Scientist: Our target is a bacterial DUF433 domain-containing protein: MRGERRFLSPFLRRRVVVTTTVNELLIAFDALPPADQQQVGAEIVRRSAAAEAPPLREDVSGALRVGGSRVLLELVIRAFQDGATPETIVQRYSTLALADVYAAIAYYLHHRDEVEEYLARREQKAEEVRRRIESEQGNLADIRARLLARRQA

The starting design is an 80-residue minibinder: DDDDIDEIEADLQKLLSLVSPILPYYEIDPEEVLKKIKKKYKSPKDLIEVIWKLIEIIESFLSNGGKGEEGLEKFLEELE

Co-folded model of the target and the binder:
Amino acid sequence: MRGERRFLSPFLRRRVVVTTTVNELLIAFDALPPADQQQVGAEIVRRSAAAEAPPLREDVSGALRVGGSRVLLELVIRAFQDGATPETIVQRYSTLALADVYAAIAYYLHHRDEVEEYLARREQKAEEVRRRIESEQGNLADIRARLLARRQA
Amino acid sequence: DDDDIDEIEADLQKLLSLVSPILPYYEIDPEEVLKKIKKKYKSPKDLIEVIWKLIEIIESFLSNGGKGEEGLEKFLEELE
């Protein structure tokens, strides 16, 4: 549908600027005999039609969520990278469907560079938020102290 | 005890403001979430347990690089 490295993310979706690699492929395709061009076209259609859309939903800020759940893609993929099976992941996040977890992992394995760039951006965002919360540690400590005093009284 | 409800609600609102940036694309509205919390949890004792859960989420986020996000997602799903 569009040239490129796009999955459901905006940074991959766009106006199609044909990269050098894609341009080289198109030059080679143009040089093929018509019968070979037809065969390549049929194979691309077959691959696209056989691929189901990944069960990922992008919200307004670009975060990807799995299936019909609120579970973030990075939570599923990080658990997988730590050795969790899809069945274990569903036990951790009971709103996930097992099929969606398998499909999300399969999508990651087919699009490693793109998903790892996405994961890196999510980690940078998490670090920014962590620093912000750390600047509020005094307020958190005050609340915690009042709650502990209630338990001891 | 009785004099604590205003303090409990103030603490809840402060904690909800602290967790709001964890999920920035939703822009958690602390007042709307507080309304949902008060609809679901009626007693001051239950509200205090919600405060503890929010504290645990924040502390998990600070110590475990993103696991607070998981806890916050589950918390918000329970309110819906």

How does it sit?

Colleague: Mainly, the binder's first and third helices lie along the target's helical stretch from Arg122 to Arg151. Nonpolar side chains cover target Val129, Ile133, Leu140, Ile143 and Leu147, while acidic ones pair with Arg144, Arg146 and Arg150. The binder's fourth helix reaches a separate patch around target Arg70 and Tyr93. All structures and binding changes here are computed predictions, not experimental observations.

Scientist: What happens with the binder replacements Leu18Ile, Pro24Glu and Glu27Asn?

Colleague: That candidate is a better predicted binder and becomes the current lead. Ile18 keeps leucine's contact with target Glu136, and Glu24 only grazes Arg132. Loop residue 27, previously without a steady partner, now rests against target Asp59, plausibly because neutral asparagine avoids repulsion. Binder Tyr25 also gains a backbone hydrogen bond to Arg122. The credit can't be divided among the three.

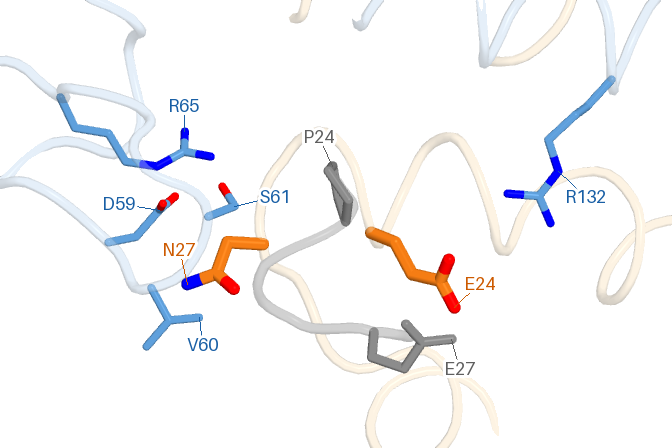
Glu27Asn and Pro24Glu near target Asp59 and Arg132, with old side chains gray, new ones orange and target residues blue. Here and below, any dashes link polar atoms that lie close in one sampled model; some don't hold up in repeat predictions, and the text doesn't count them.

Scientist: Building on that, what about Ile18Pro, Tyr26Leu and Glu59Phe?

Colleague: Predicted binding is weaker. Leu26 preserves the contacts with target Arg65 and Leu72, but Phe59, in the third helix, merely leans on Arg144 where glutamate makes a salt bridge. Pro18 touches Glu136 and Leu140, yet proline lacks a backbone NH and may strain the first helix.

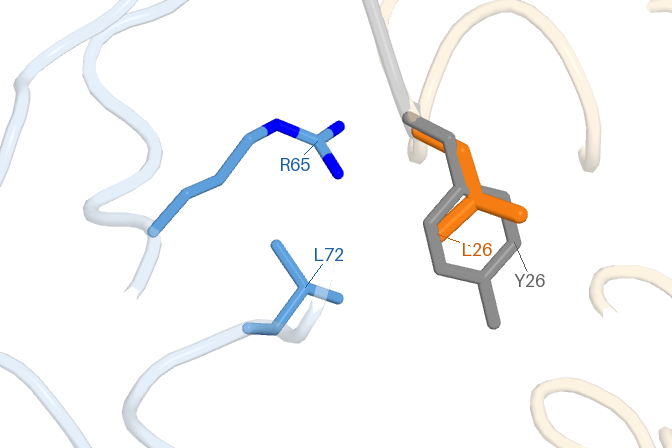
Tyr26Leu beside target Arg65 and Leu72.

Scientist: And Ile18Leu with Asn27Glu?

Colleague: The calculation strongly disfavors restoring those starting residues. Leu18 still meets target Glu136, but Glu27 loses Asp59, and binder Tyr25 loses its backbone bond to Arg122. Glu24 remains, so it evidently can't sustain the earlier gain alone.

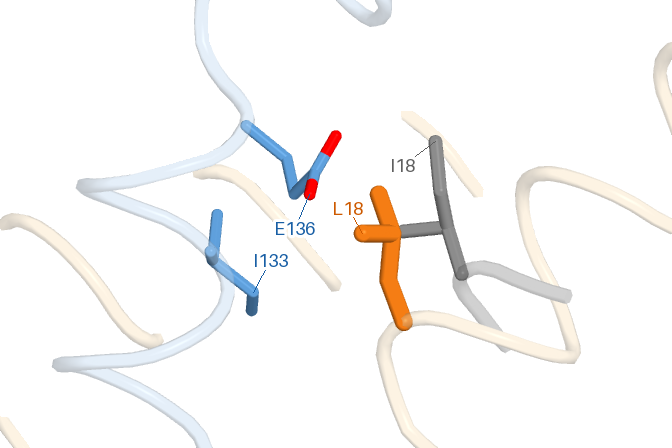
Ile18Leu beside target Ile133 and Glu136.

Scientist: How do Glu59Ser and Glu77Tyr fare?

Colleague: Predicted binding is essentially unchanged, so the current lead stays. Short Ser59 gives up the salt bridge to target Arg144. In the fourth helix, Glu77 only brushes Thr95, and tyrosine finds no steady partner. That salt bridge appears dispensable, at least in this pairing.

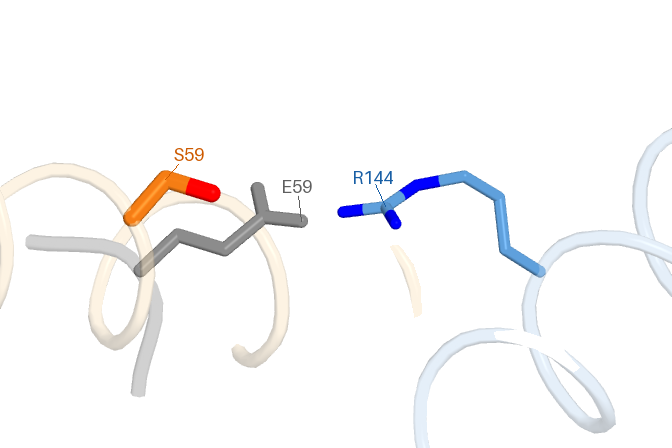
Glu59Ser beside target Arg144.

Scientist: Suppose we combine Ile18Leu and Tyr26Leu.

Colleague: The result is a poorer predicted binder. Leu18 adds target Asn139 to its Glu136 contact, while Leu26 keeps the backbone bond to Arg65 but loses Leu72. Binder Asp11 also leaves Ile143. Leucine at 26 does reach Leu72 in the earlier candidate, so that loss depends on context.

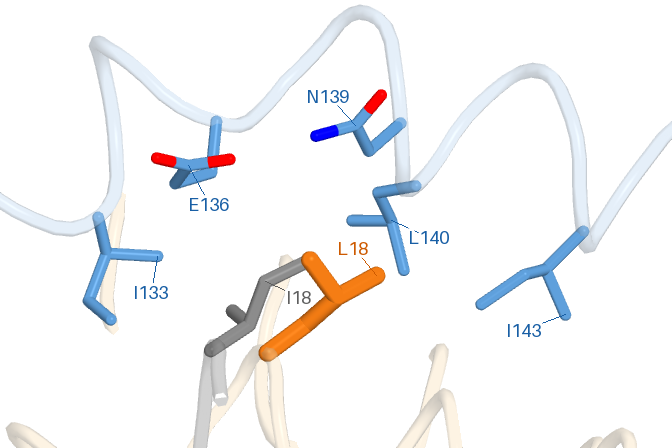
Ile18Leu among target Ile133, Glu136, Asn139, Leu140 and Ile143.

Scientist: What do Glu24Trp, Ile51Val and Gly68Ile do?

Colleague: They are predicted to diminish binding. Trp24 and Ile68 lose their predecessors' faint contacts with target Arg132 and Leu75, adding nonpolar bulk with no steady partner. Val51, in the third helix, still meets Leu147, though with one carbon fewer it may cover it less well.

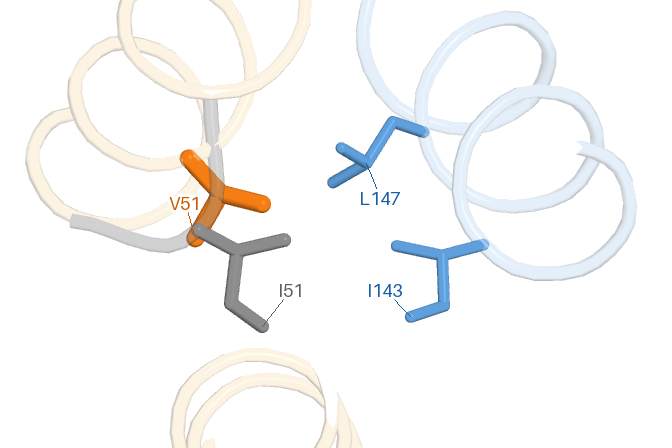
Ile51Val near target Ile143 and Leu147.

Scientist: What about Ile8Leu and Tyr26Met?

Colleague: Predicted binding is stronger, and this becomes the current lead. Both first-helix positions keep their target partners: Arg150 for residue 8, Arg65 and Leu72 for residue 26. Elsewhere, binder Ile55 reaches Arg144 and Phe61 gains a backbone hydrogen bond to Arg130. Flexible methionine may let the helices settle better, but its effect can't be separated from leucine's.

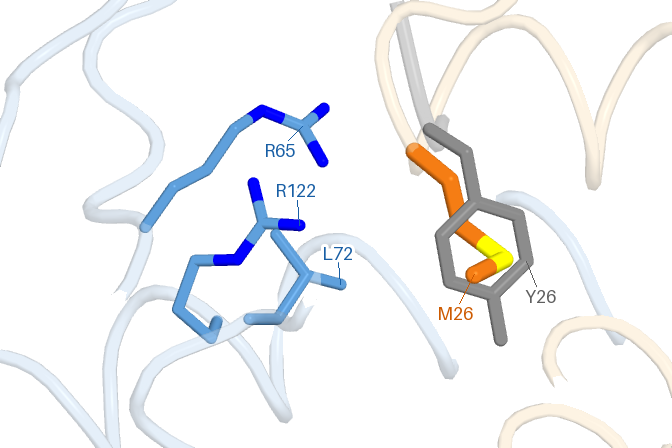
Tyr26Met with target Arg65, Leu72 and Arg122.

Scientist: Does adding Tyr25Phe and Trp52Leu matter?

Colleague: The calculation rates it about level, so neither is kept. Phe25 loses the hydroxyl's hydrogen bond to the backbone of target Arg122, but its ring still lies against Arg122, Lys125, Ala126 and Val129. Leu52 retains tryptophan's partners, Arg144, Leu147 and Leu148, and adds Arg151. Nonpolar coverage may count for more here than the hydroxyl or the large indole ring.

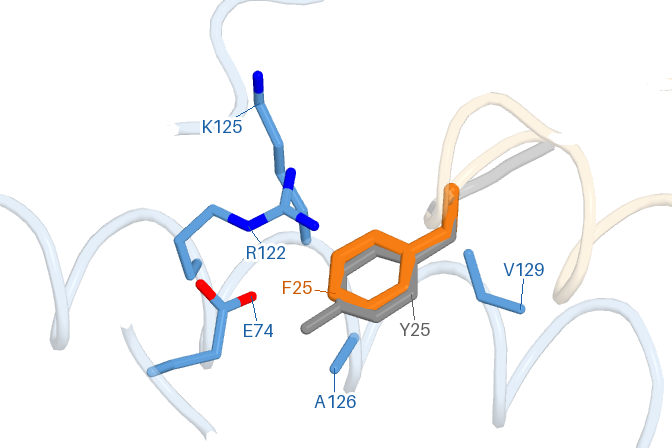
Tyr25Phe with target Arg122, Lys125, Ala126 and Val129.

Scientist: And Ile18Tyr with Leu62Ala?

Colleague: By the model, that is much less likely to bind. Tyr18 shifts from target Glu136 to Asn139. At the end of the third helix, Leu62 covers Ile133, Glu134 and Gln137, whereas alanine scarcely reaches Arg130 and Glu134. Crowding at one site and a gap at the other could both contribute.

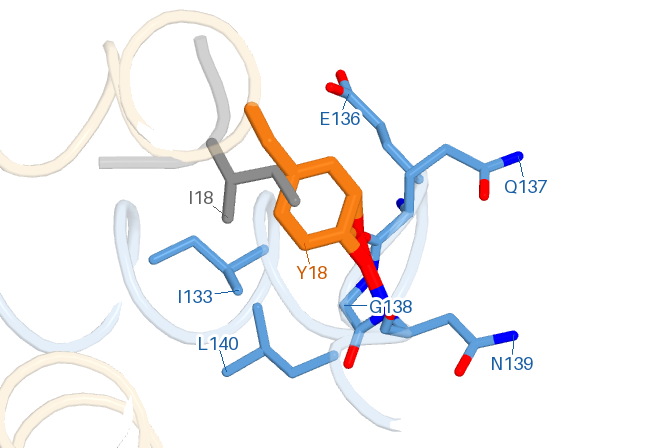
Ile18Tyr near target Ile133, Glu136 and Asn139.

Scientist: How about Lys14Met and Ile51Thr?

Colleague: The calculation disfavors them. In the first helix, Met14 keeps target Ile143 but loses Asn139, along with lysine's positive charge near Glu136. Thr51 still touches Leu147, but brings a hydroxyl to a nonpolar contact, probably a poor match.

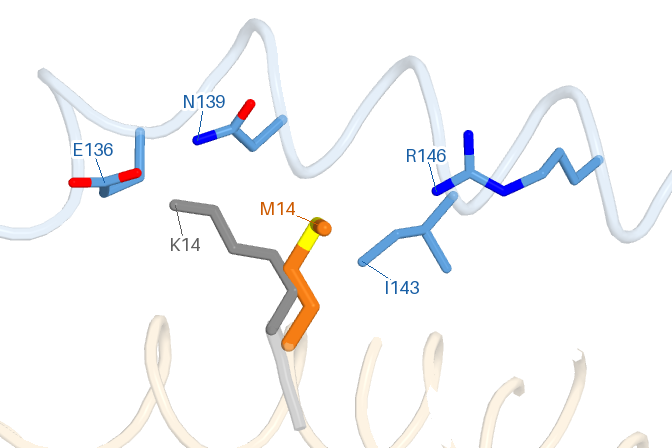
Lys14Met among target Glu136, Asn139, Ile143 and Arg146.

Scientist: What comes of Ile22Trp and Ile48Val?

Colleague: Predicted binding weakens. Trp22 adds target Val129 to its Ile133 contact, but binder Phe61 loses Ala126 and Val129, and Met26 loses Leu72, suggesting the ring displaces its neighbors. In the third helix, the shorter Val48 nearly loses hold of Leu147.

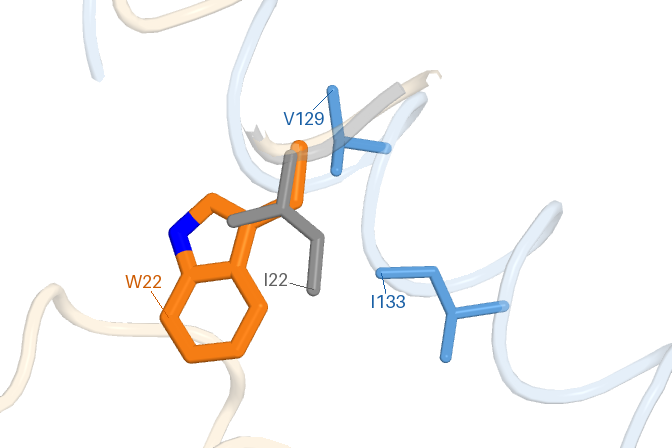
Ile22Trp beside target Val129 and Ile133.

Scientist: And if we make Glu59Asn and Glu77Leu?

Colleague: We get a poorer predicted binder. Asn59 forfeits the salt bridge to target Arg144, while Leu77 keeps Tyr93 and adds Thr95. Since the serine candidate loses that bridge without a predicted penalty, the contacts don't clearly explain this.

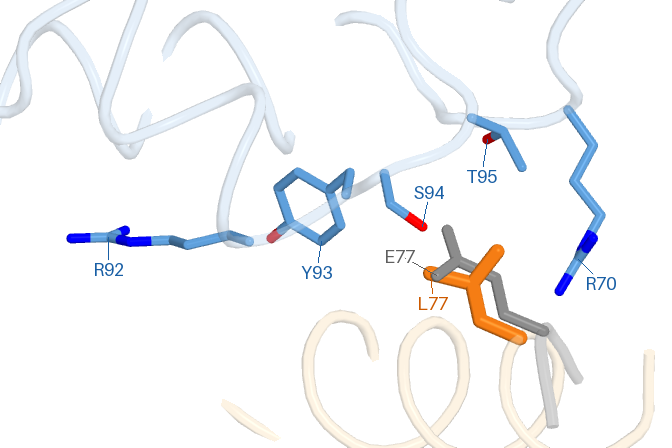
Glu77Leu near target Arg92, Tyr93 and Thr95.

Scientist: What about Tyr25Phe paired with Glu73Leu?

Colleague: This pair is predicted to boost binding, giving a new current lead. Phe25 again lacks the hydroxyl bond but stays against target Arg122, Lys125 and Ala126. In the fourth helix, Leu73 gives up a salt bridge to Arg70 and contact with Leu75, yet still lies against Arg70, Val71 and Tyr93. Leucine may suit that partly nonpolar patch better than a charge does. The earlier level result with Phe25 hints that Leu73 matters, though neither replacement appears alone.

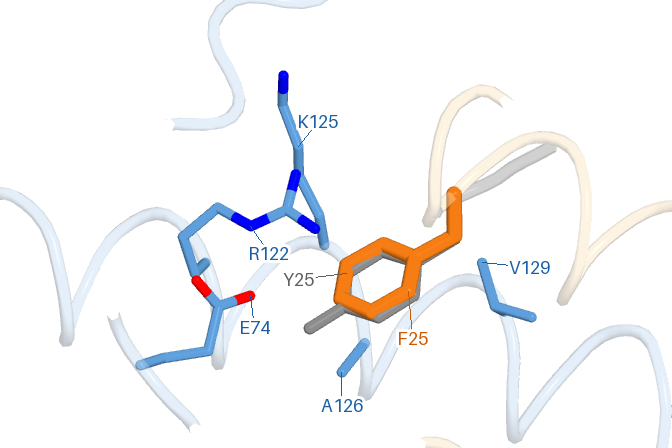
Tyr25Phe near target Arg122, Lys125 and Ala126.

Scientist: From there, how do Lys14Met, Ile55Leu and Gly66Leu do?

Colleague: That candidate is less likely to bind, by the model. Met14 retains target Asn139 and Ile143, and Leu66, in a loop, turns glancing contacts with Leu75 and Arg78 into fuller ones. However, Leu55 loses Leu140, and binder Phe61 loses Ile133. Gains at the edge may not repay losses along the central helix.

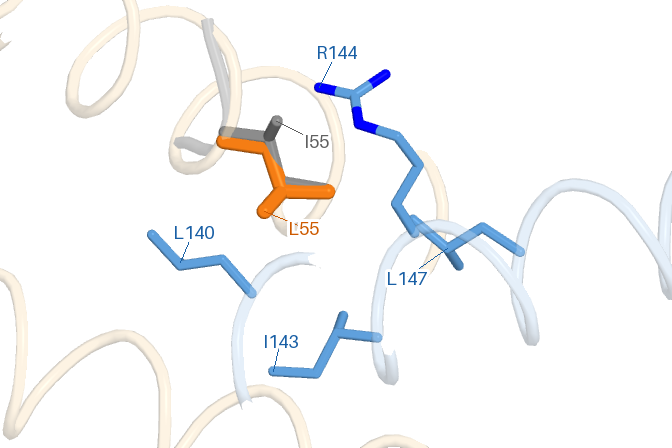
Ile55Leu among target Leu140, Ile143, Arg144 and Leu147.

Scientist: And Met26Gln with Leu73Ala?

Colleague: Predicted binding is far weaker. Gln26 keeps target Arg65 and Leu72, though it sets a polar amide against the leucine. Ala73 retains only Tyr93, losing Arg70 and Val71. Both changes reduce nonpolar coverage, a plausible shared cause.

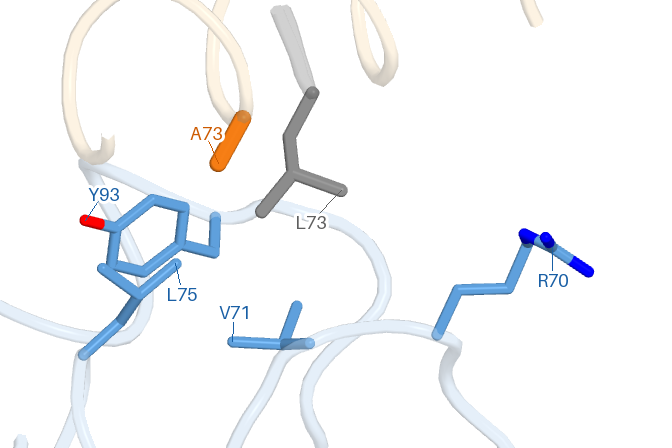
Leu73Ala with target Arg70, Val71, Leu75 and Tyr93.

Scientist: What do Leu8Tyr and Lys14Tyr give?

Colleague: A much poorer predicted binder. Tyr8 adds target Leu147 to its Arg150 contact, and Tyr14 gains hydrogen bonds to Glu136 and Asn139. Meanwhile, binder Pro21 loses Arg132, Ile22 loses Ile133 and Ile58 loses Leu140. The bulky rings may shift the helices at a cost the new contacts can't offset.

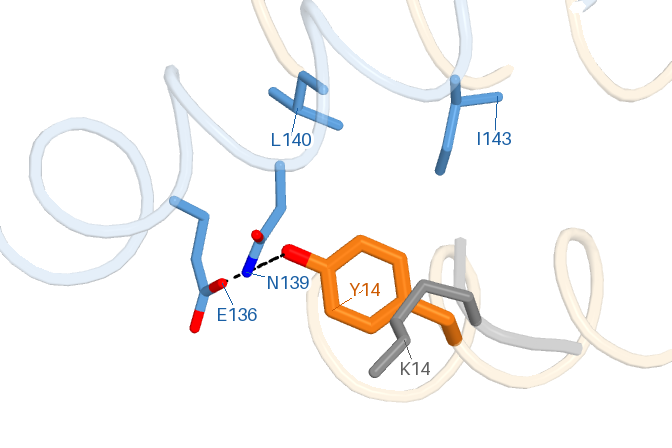
Lys14Tyr among target Glu136, Asn139, Leu140 and Ile143.

Scientist: How about Leu62Met and Asn64Gly?

Colleague: The calculation favors them, so this becomes the current lead. Met62 keeps target Arg130 and Ile133 but loses Gln137, and Gly64 surrenders asparagine's hydrogen bond to Arg130. Those losses don't explain an improvement. Perhaps glycine eases the turn after the third helix, or methionine fits more comfortably.

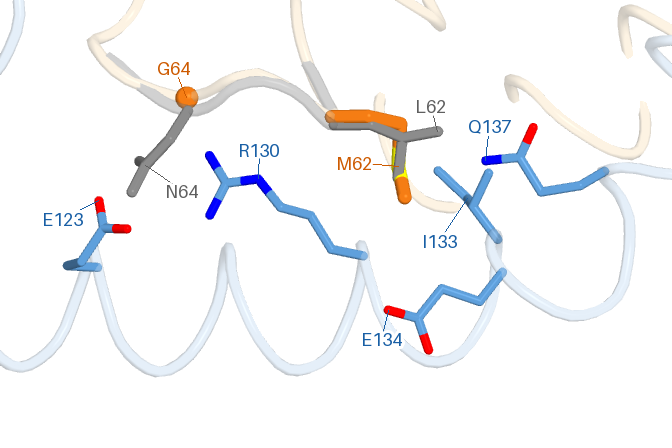
Leu62Met and Asn64Gly near target Arg130, Ile133 and Gln137.

Scientist: And Ile5Leu, Leu15Ala and Trp52Leu?

Colleague: Predicted binding stays about the same, so they aren't carried forward. Neither residue at position 5 steadily touches the target. Ala15 loses Ile143, while Leu52 keeps all of tryptophan's partners from Arg144 to Arg151. A new salt bridge from binder Glu49 to Arg151 may compensate.

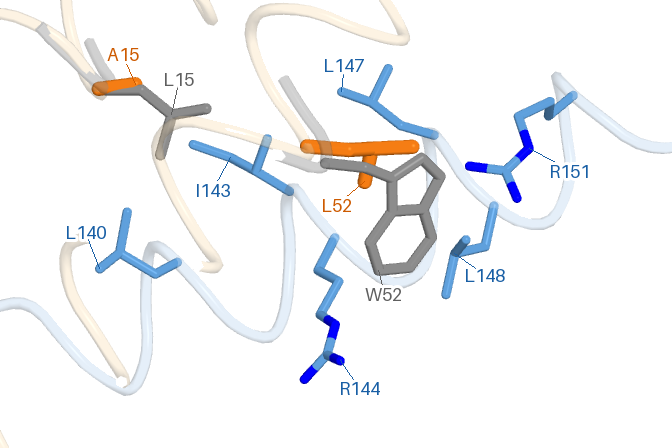
Trp52Leu and Leu15Ala near target Ile143, Leu147 and Arg151.

Scientist: Which design is best overall?

Colleague: The one carrying Ile8Leu, Leu18Ile, Pro24Glu, Tyr25Phe, Tyr26Met, Glu27Asn, Leu62Met, Asn64Gly and Glu73Leu. It is a far better predicted binder than the start, with a confidently modelled interface: DDDDIDELEADLQKLLSIVSPILEFMNIDPEEVLKKIKKKYKSPKDLIEVIWKLIEIIESFMSGGGKGEEGLLKFLEELE

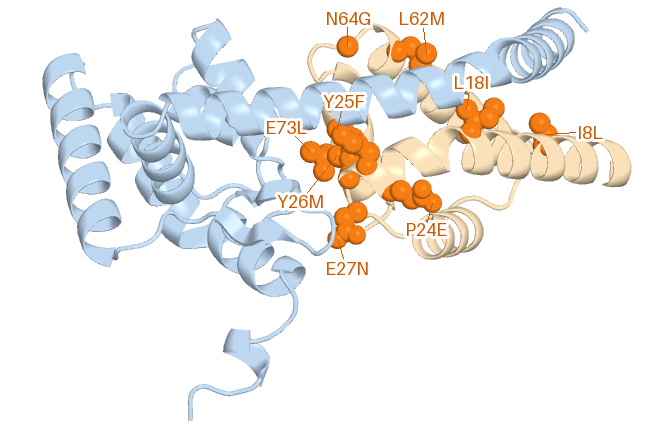
The final complex, with the target pale blue, the binder pale orange and side chains that differ from the start as orange spheres.

Scientist: So what does this target want from a binder?

Colleague: The predictions favor closely fitted nonpolar coverage of its long helical stretch. That means binder Ile18, Ile22, Phe61 and Met62 around target Ile133, Ile55 and Ile58 on Leu140, and Ile48 and Ile51 on Leu147. Position 25 takes either aromatic tried, and position 52 accepts tryptophan or leucine. Away from that stretch, the favored design puts Met26 on target Leu72, Leu73 against Val71 and Tyr93, and neutral Asn27 beside Asp59.

Complementary charges line the edges: binder Asp4, Glu7, Asp11 and Glu59 pair with target arginines, and Lys14 with Glu136, though not every salt bridge seems necessary. Since the replacements come in groups, individual preferences remain inferences. The predictions argue against large rings at binder positions 8, 14, 18 and 22, proline at 18, an acid at 27, and shrinking the side chains at 48, 51, 62 and 73.